Scientist: Our target is a YcxB-like protein domain-containing protein from Bacillaceae, possibly just one domain of it, and the binder is a nanobody.

The target sequence: MSEIILLKATSSSKLKMAIENLSSEEWFRELYVDARYTHVFWHNNKIIKVLLVPANIELLKKDEKKAQEFIELVKDCSKK

The starting nanobody: QVQLQESGGGLVQAGGSLRLSCAASGYTISTNLNGWYRQAPGKEREFVAAILSNGNTAYADSVKGRFTISRDNAKNTVYLQMNSLKPEDTAVYYCAAFIESLSPSSSYWGQGTQVTVSS

The two are predicted to dock like this:
């Protein structure tokens, strides 16, 4: 029980840090504040798995094609 | 429980200014996403401005340079300073929060405050 809670808290902290890191990018802030998409970042496993890998965060900040692909993924995941 | 209460709306002449306030209770604004959205008659609700937990802000293109979002963490209150108001800004303005710190994370909305800008 406590180990599961600690793992959940650690993942939530990493997710929040990733979101804060990406929020330096204007395209990311515009995506995240859109009420259609905000909850997806916290509840959709495909999105969360991308964000929990630090190398993906750096790639999203420097590669416009990867950033656009991620935007499309978020939009696709919000349709459910 | 989480509550958001907007105030400061009203009637103002074009070119004028208003300051909206959103008093929050039941959560801490400084560690969560807070924003303003608006809905004009016959239109969908649209994004206006947001302040992220780290203090970064975002604005709709239509309000950039005229509106400023801010917060007072000690009062647990979010503000929207609206300058150079236009008739097109006429809408019900809603304060909203996405509470990242809850499990599960969730969004909450106020009841809205009317802003009317006369030409």

Where does it sit?

Colleague: On a mostly helical surface. Numbering each chain sequentially, without an antibody scheme, the target offers charged Lys16, Glu20, Glu26 and Arg29 alongside the more hydrophobic Tyr32, Val33 and Trp42. All three binder CDR loops and some framework residues make contact. Every structure and outcome here is predicted rather than measured.

Scientist: What happens to affinity when Asn56→Ile/Ser107→Pro is introduced into the binder?

Colleague: Predicted affinity rises, and this candidate becomes the incumbent, the design we build on. In CDR2, Asn56 hydrogen-bonds to target Ser23, whereas isoleucine rests against it. Position 107 in CDR3 has no stable contact either way. Elsewhere, hydrogen bonds to target Glu20 and Arg29 disappear, and binder Phe98 trades target His39 for Ala35. The contacts don't readily explain the gain, and neither replacement can claim it alone.

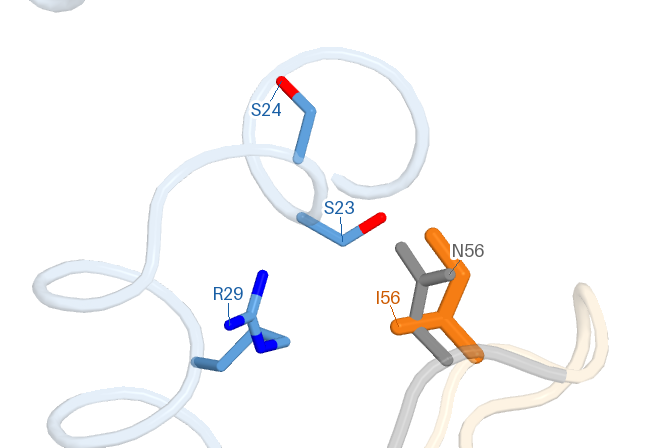
Asn56→Ile near target Ser23, Ser24 and Arg29, with the old side chain gray, the new one orange and target residues blue. Each close-up shows one of several predicted models, with close polar atoms joined by dashes; some don't hold up in repeat predictions, and the text doesn't count them.

Scientist: Is Ala58→His harmful or helpful?

Colleague: Helpful, the prediction says, so it joins the incumbent. This CDR2 alanine only grazes target Arg29 and Val33. Histidine hydrogen-bonds to Arg29 and lies against both it and target Glu30. A larger, polar ring seems to suit this charged patch.

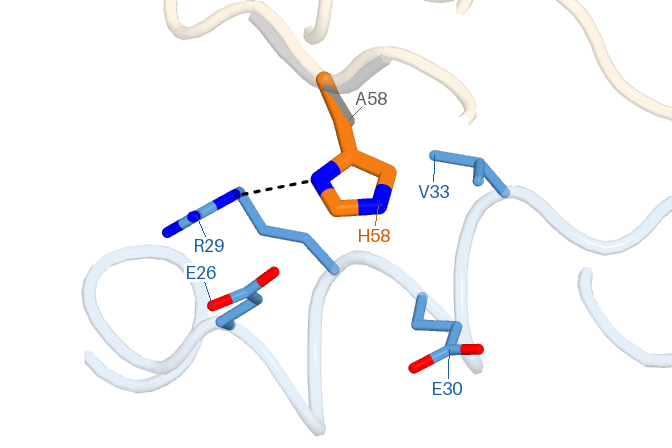
Ala58→His beside target Glu26, Arg29, Glu30 and Val33.

Scientist: If we introduce Leu33→Val/Pro104→Thr, should we expect the binder to improve?

Colleague: No, expect a steep decline. In the incumbent, CDR1's Leu33 sits against target Tyr32 and Val33, while CDR3's Pro104 brushes target His43. The candidate cannot be placed reliably on the target. Shortening the leucine or freeing the loop from proline's constraint could each be responsible.

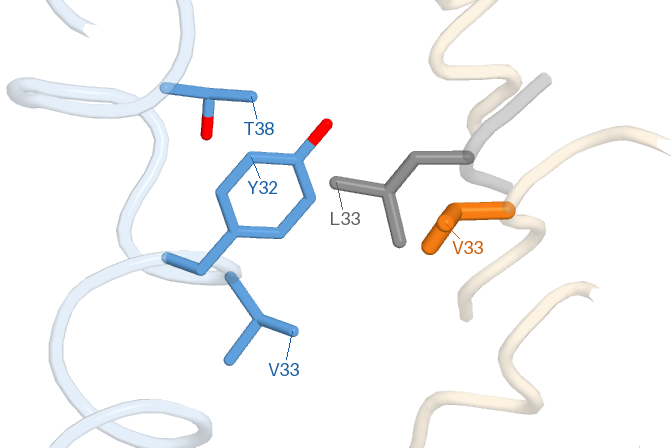
Leu33→Val near target Tyr32, Val33 and Thr38.

Scientist: What is your verdict on Glu100→Phe: a help, a hindrance, or neither?

Colleague: A major hindrance to predicted binding. Glu100, in CDR3, forms a salt bridge with target Lys16, hydrogen-bonds to target Tyr32 and leans on target Trp42. Phenylalanine can supply neither polar interaction, which may be why no dependable complex emerges.

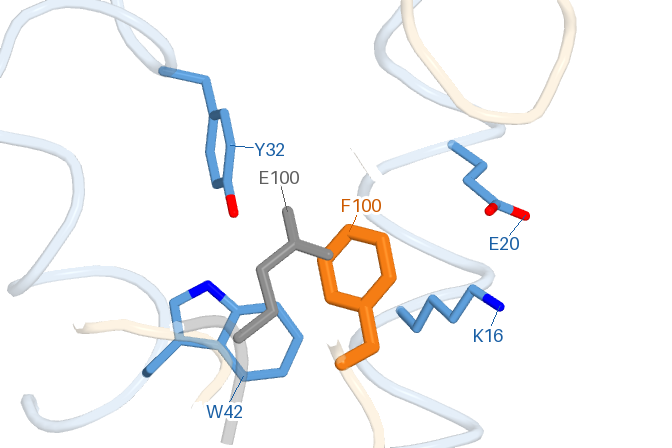
Glu100→Phe among target Lys16, Glu20, Tyr32 and Trp42.

Scientist: What happens to affinity with Thr31→Ile?

Colleague: Modelled affinity falls sharply. Thr31 in CDR1 hydrogen-bonds through its backbone to target Lys16, while isoleucine keeps no lasting contact. Binder Glu100 and Lys64 also lose their salt bridges, despite new contacts elsewhere. Since isoleucine has the same backbone, I infer that its bulk shifts the loop or the docking.

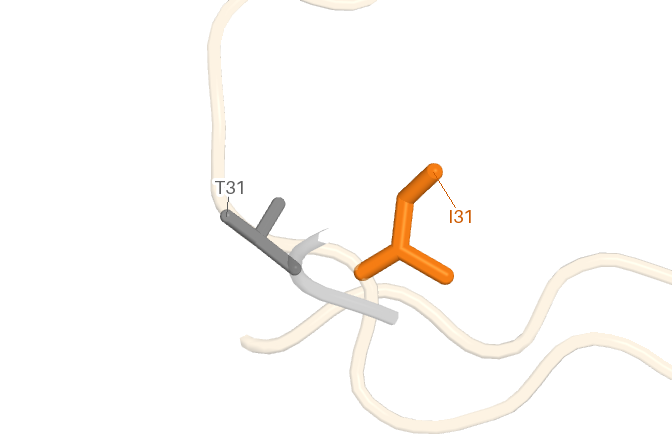
Thr31→Ile, with no target residue near enough to draw.

Scientist: Is Pro104→His harmful or helpful?

Colleague: Neither, apparently, so the incumbent keeps proline. A glancing contact with target His43 becomes a backbone hydrogen bond, yet predicted binding is about the same. An added hydrogen bond need not bring a net gain.

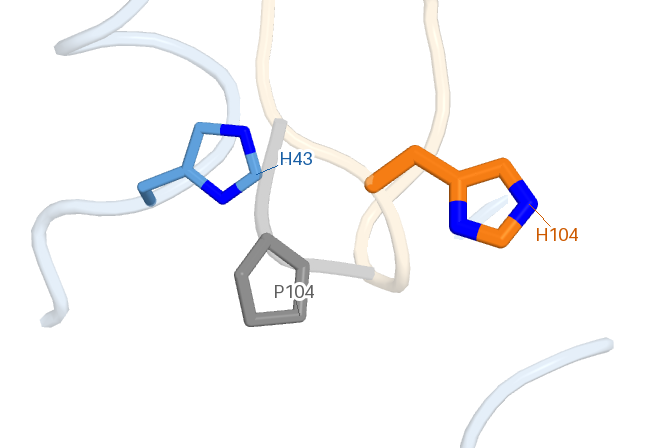
Pro104→His next to target His43.

Scientist: If we introduce Leu102→Ser, should we expect improvement?

Colleague: No, expect a decline. This CDR3 leucine nestles against target Ser11 and Ser12, whereas serine merely skims target Trp42 and His43. A small polar side chain probably covers too little of that helical surface.

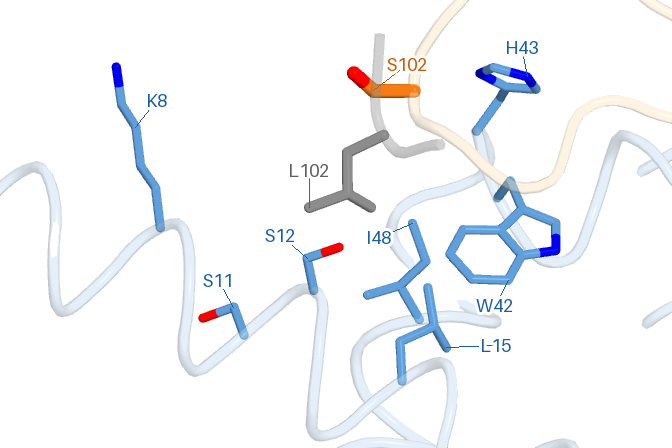
Leu102→Ser with target residues including Ser11, Ser12, Trp42 and His43.

Scientist: And your verdict on Leu102→Met: help, hindrance, or neither?

Colleague: Neither, really, for computed binding, and leucine stays. Methionine keeps the contacts with target Ser11 and Ser12, reaches target Leu15 and Ile48, and adds a backbone hydrogen bond to target His43. Another sizeable hydrophobic residue seems acceptable, though its extra contacts bring no evident benefit.

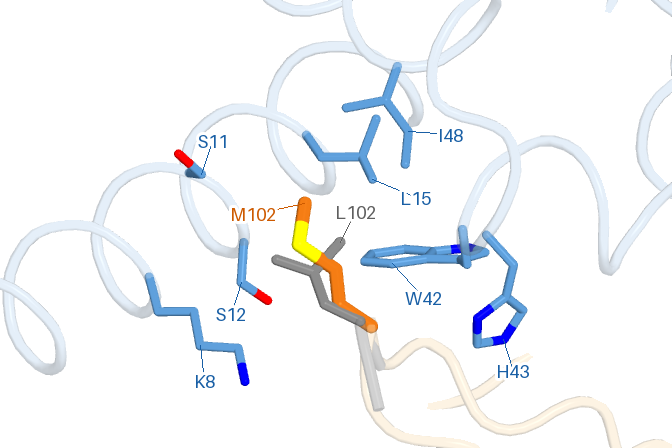
Leu102→Met with target residues including Ser11, Ser12, Leu15, His43 and Ile48.

Scientist: What does Asn54→Tyr/Ser105→Leu do to affinity?

Colleague: Predicted affinity drops steeply. In CDR2, Asn54 lies against target Glu20 and hydrogen-bonds to target Ser23, while CDR3's Ser105 just reaches target His43. Both replacements add bulk, but without a trustworthy arrangement of the complex I can't assign the loss to either.

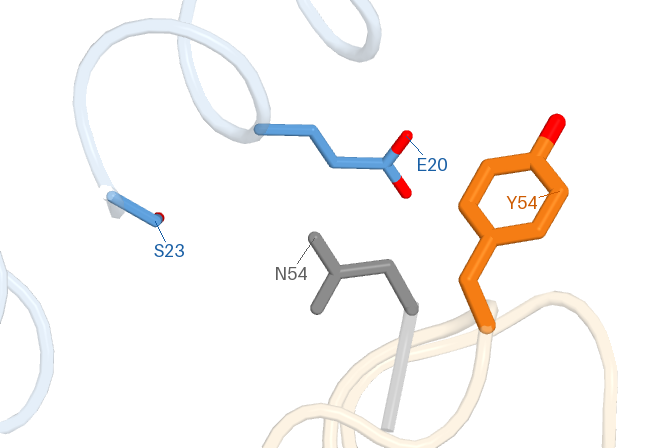
Asn54→Tyr beside target Glu20 and Ser23.

Scientist: Is Glu100→Trp harmful or helpful?

Colleague: Very harmful, by the prediction, and the binder finds no convincing placement. Like phenylalanine, tryptophan puts a large aromatic ring where a carboxylate engages target Lys16 and Tyr32. Having target Trp42 nearby apparently doesn't make this a site for aromatics.

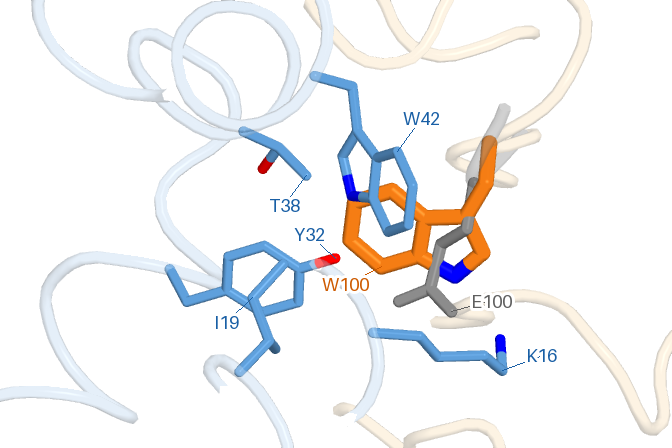
Glu100→Trp laid onto the earlier design's pose, near target Lys16, Ile19, Tyr32, Thr38 and Trp42.

Scientist: If we introduce Leu52→Phe, should the binder improve?

Colleague: Yes, improvement is expected, and this becomes the incumbent. The CDR2 leucine makes only faint contact with target Ser23, Tyr32 and Val33. Phenylalanine settles against all three and target Arg29, so its broad ring plausibly fills space that leucine leaves open. Binder Ser53 also regains its hydrogen bond to target Glu20, although binder Leu33 and Tyr37 give up some packing.

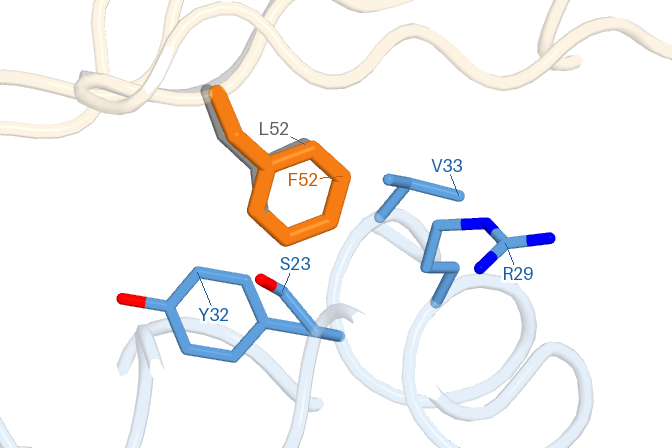
Leu52→Phe among target Ser23, Arg29, Tyr32 and Val33.

Scientist: How do you judge Ala50→Leu/Pro104→His: help, hindrance, or neither?

Colleague: A severe hindrance in the prediction, with no reliable complex to inspect. Ala50 in CDR2 sits against target Val33, and binder Pro104 grazes target His43. Pro104→His alone is neutral in the earlier incumbent, so suspicion falls on leucine, which may not fit where alanine does.

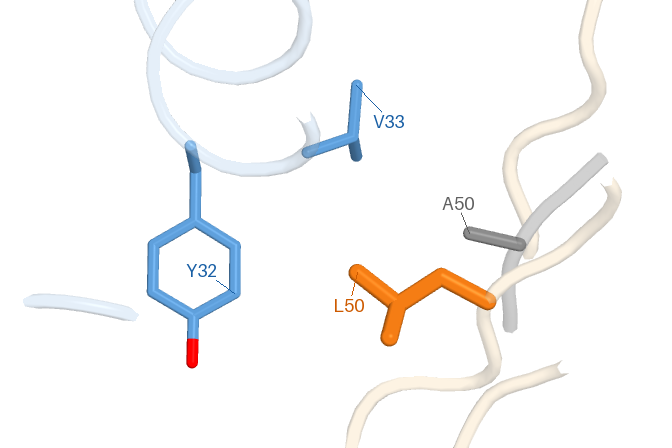
Ala50→Leu near target Tyr32 and Val33.

Scientist: What happens to affinity with Asn54→Tyr/Ile56→Ser?

Colleague: Computed affinity falls. Tyrosine preserves asparagine's contact with target Glu20 and hydrogen bond to target Ser23, but serine gives up isoleucine's packing against Ser23. Binder Phe52 also leaves that residue, and binder Ser53 loses its bond to Glu20. CDR2 appears to loosen, though either replacement could be the cause.

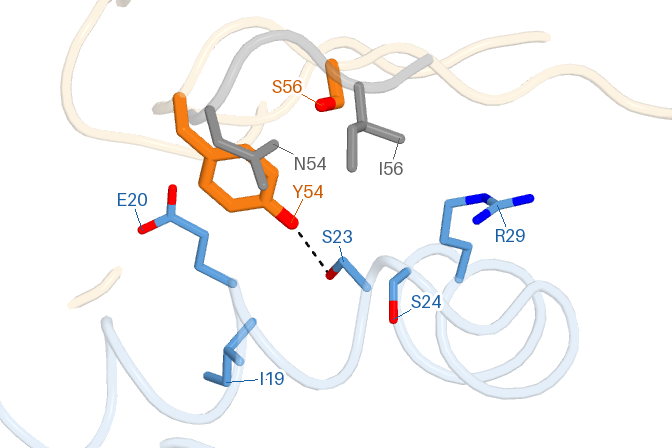
Asn54→Tyr/Ile56→Ser near target Ile19, Glu20, Ser23, Ser24 and Arg29.

Scientist: Is His58→Pro/Ser101→Gly harmful or helpful?

Colleague: Decidedly harmful, as modelled. Proline still touches target Arg29 but lacks histidine's hydrogen bond to it and contact with target Glu30. In CDR3, position 101 swaps faint contacts with target Trp42 and His43 for one with target Ser12. Proline restricts a backbone and glycine loosens it, so both could contribute.

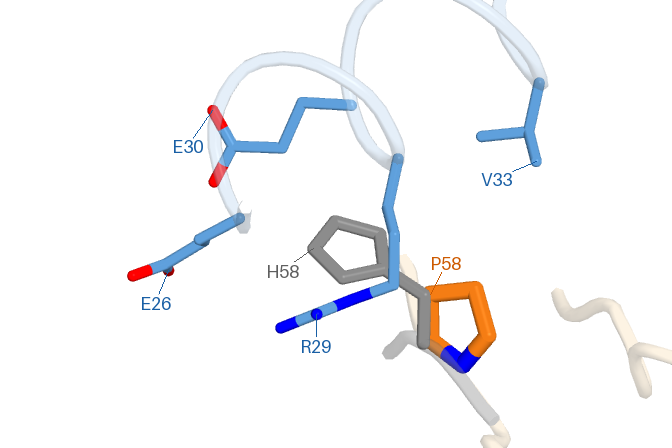
His58→Pro beside target Glu26, Arg29, Glu30 and Val33.

Scientist: If we introduce Asn32→Tyr in the binder, should we expect improvement?

Colleague: No, expect a decline. This CDR1 asparagine only brushes target Lys16, and tyrosine finds no consistent partner. Binder Glu100 loses its salt bridge to that lysine, suggesting that bulk at a peripheral position can disturb more important contacts.

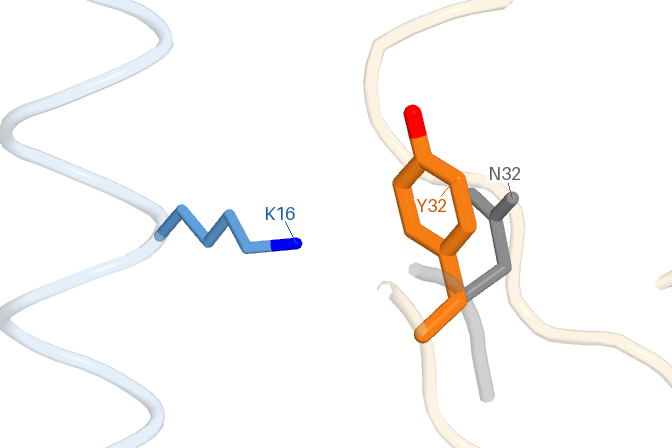
Asn32→Tyr near target Lys16.

Scientist: Your verdict on Leu102→Arg: help, hindrance, or neither?

Colleague: A hindrance to expected binding. In this incumbent, leucine lies against target Lys8, Ser11, Ser12 and Trp42, and arginine holds on to none of them. Its charge may be unwelcome near Lys8, but taken with serine and methionine, the simpler inference is a preference for hydrophobic side chains.

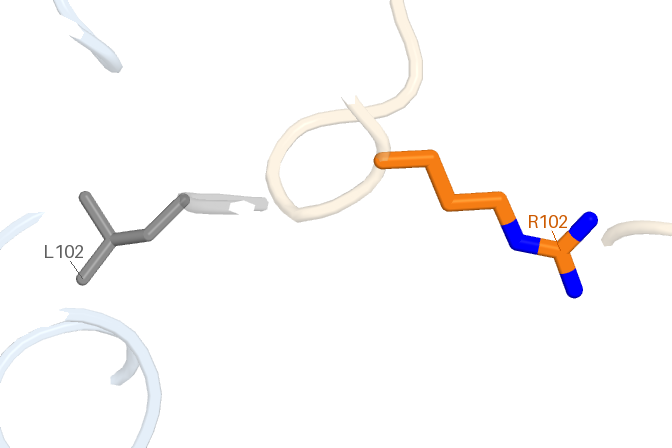
Leu102→Arg with the old binder laid onto the new pose and no target residue near enough to draw.

Scientist: What happens to affinity with Glu100→Asp?

Colleague: Predicted affinity falls a long way. Aspartate keeps the charge and still meets target Trp42, but loses the salt bridge to target Lys16 and hydrogen bond to target Tyr32. It is one methylene shorter, so alongside the aromatic replacements, this suggests that both charge and reach matter.

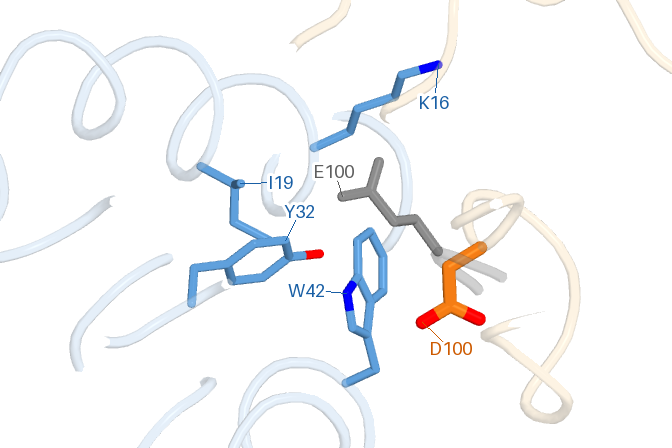
Glu100→Asp among target Lys16, Ile19, Tyr32 and Trp42.

Scientist: Is Ser53→Val harmful or helpful?

Colleague: Very harmful, according to the prediction. This CDR2 serine hydrogen-bonds to target Glu20, whereas valine can only press a nonpolar surface against that acidic residue, probably a poor exchange. Binder Ala50, Phe52 and Ile56 lose packing contacts too.

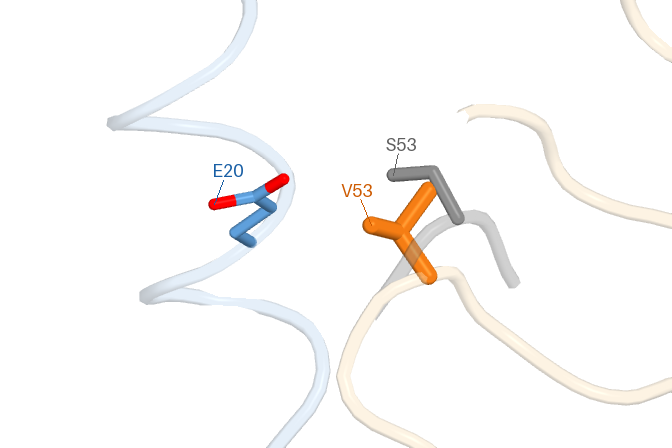
Ser53→Val next to target Glu20.

Scientist: Which design comes out best overall?

Colleague: The incumbent carrying Leu52→Phe/Asn56→Ile/Ala58→His/Ser107→Pro. It is predicted to bind far better than the start, with a confidently modelled interface.

Its sequence: QVQLQESGGGLVQAGGSLRLSCAASGYTISTNLNGWYRQAPGKEREFVAAIFSNGITHYADSVKGRFTISRDNAKNTVYLQMNSLKPEDTAVYYCAAFIESLSPSSPYWGQGTQVTVSS

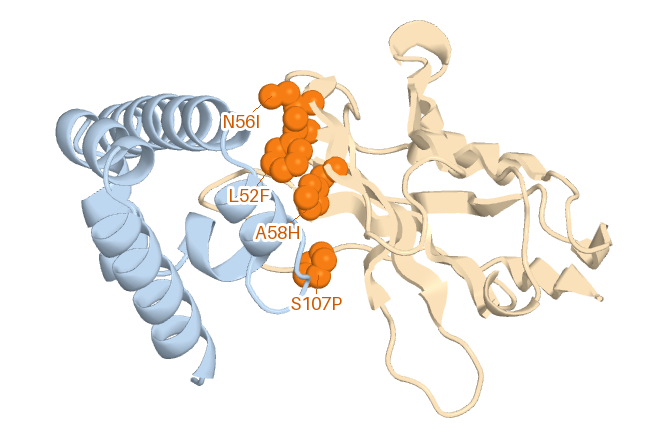
The whole final complex, with the target pale blue, the binder pale orange and side chains that differ from the start as orange spheres.

Scientist: So what does this target want from a binder?

Colleague: The predictions favor a close-fitting CDR2: an aromatic ring at 52 against target Ser23, Arg29, Tyr32 and Val33, histidine at 58 against target Arg29 and Glu30, and a small hydrogen-bond donor at 53 for target Glu20. Binder Ile56 and Pro107 are supported only as a pair. In CDR3, they favor glutamate at 100, reaching target Lys16 and Tyr32, and leucine or methionine at 102. The framework also makes contact, with Tyr37, Phe47 and Trp109 around target Val33 and Ala35, and Lys64 paired with target Glu26, though no candidate tests those positions.

They argue against shortening binder Glu100 or making it aromatic, putting serine or arginine at 102 or valine at 53, and adding bulk at 31, 32 and probably 50. Extra size seems to pay where it fills a loose fit while leaving the polar contacts with target Lys16 intact.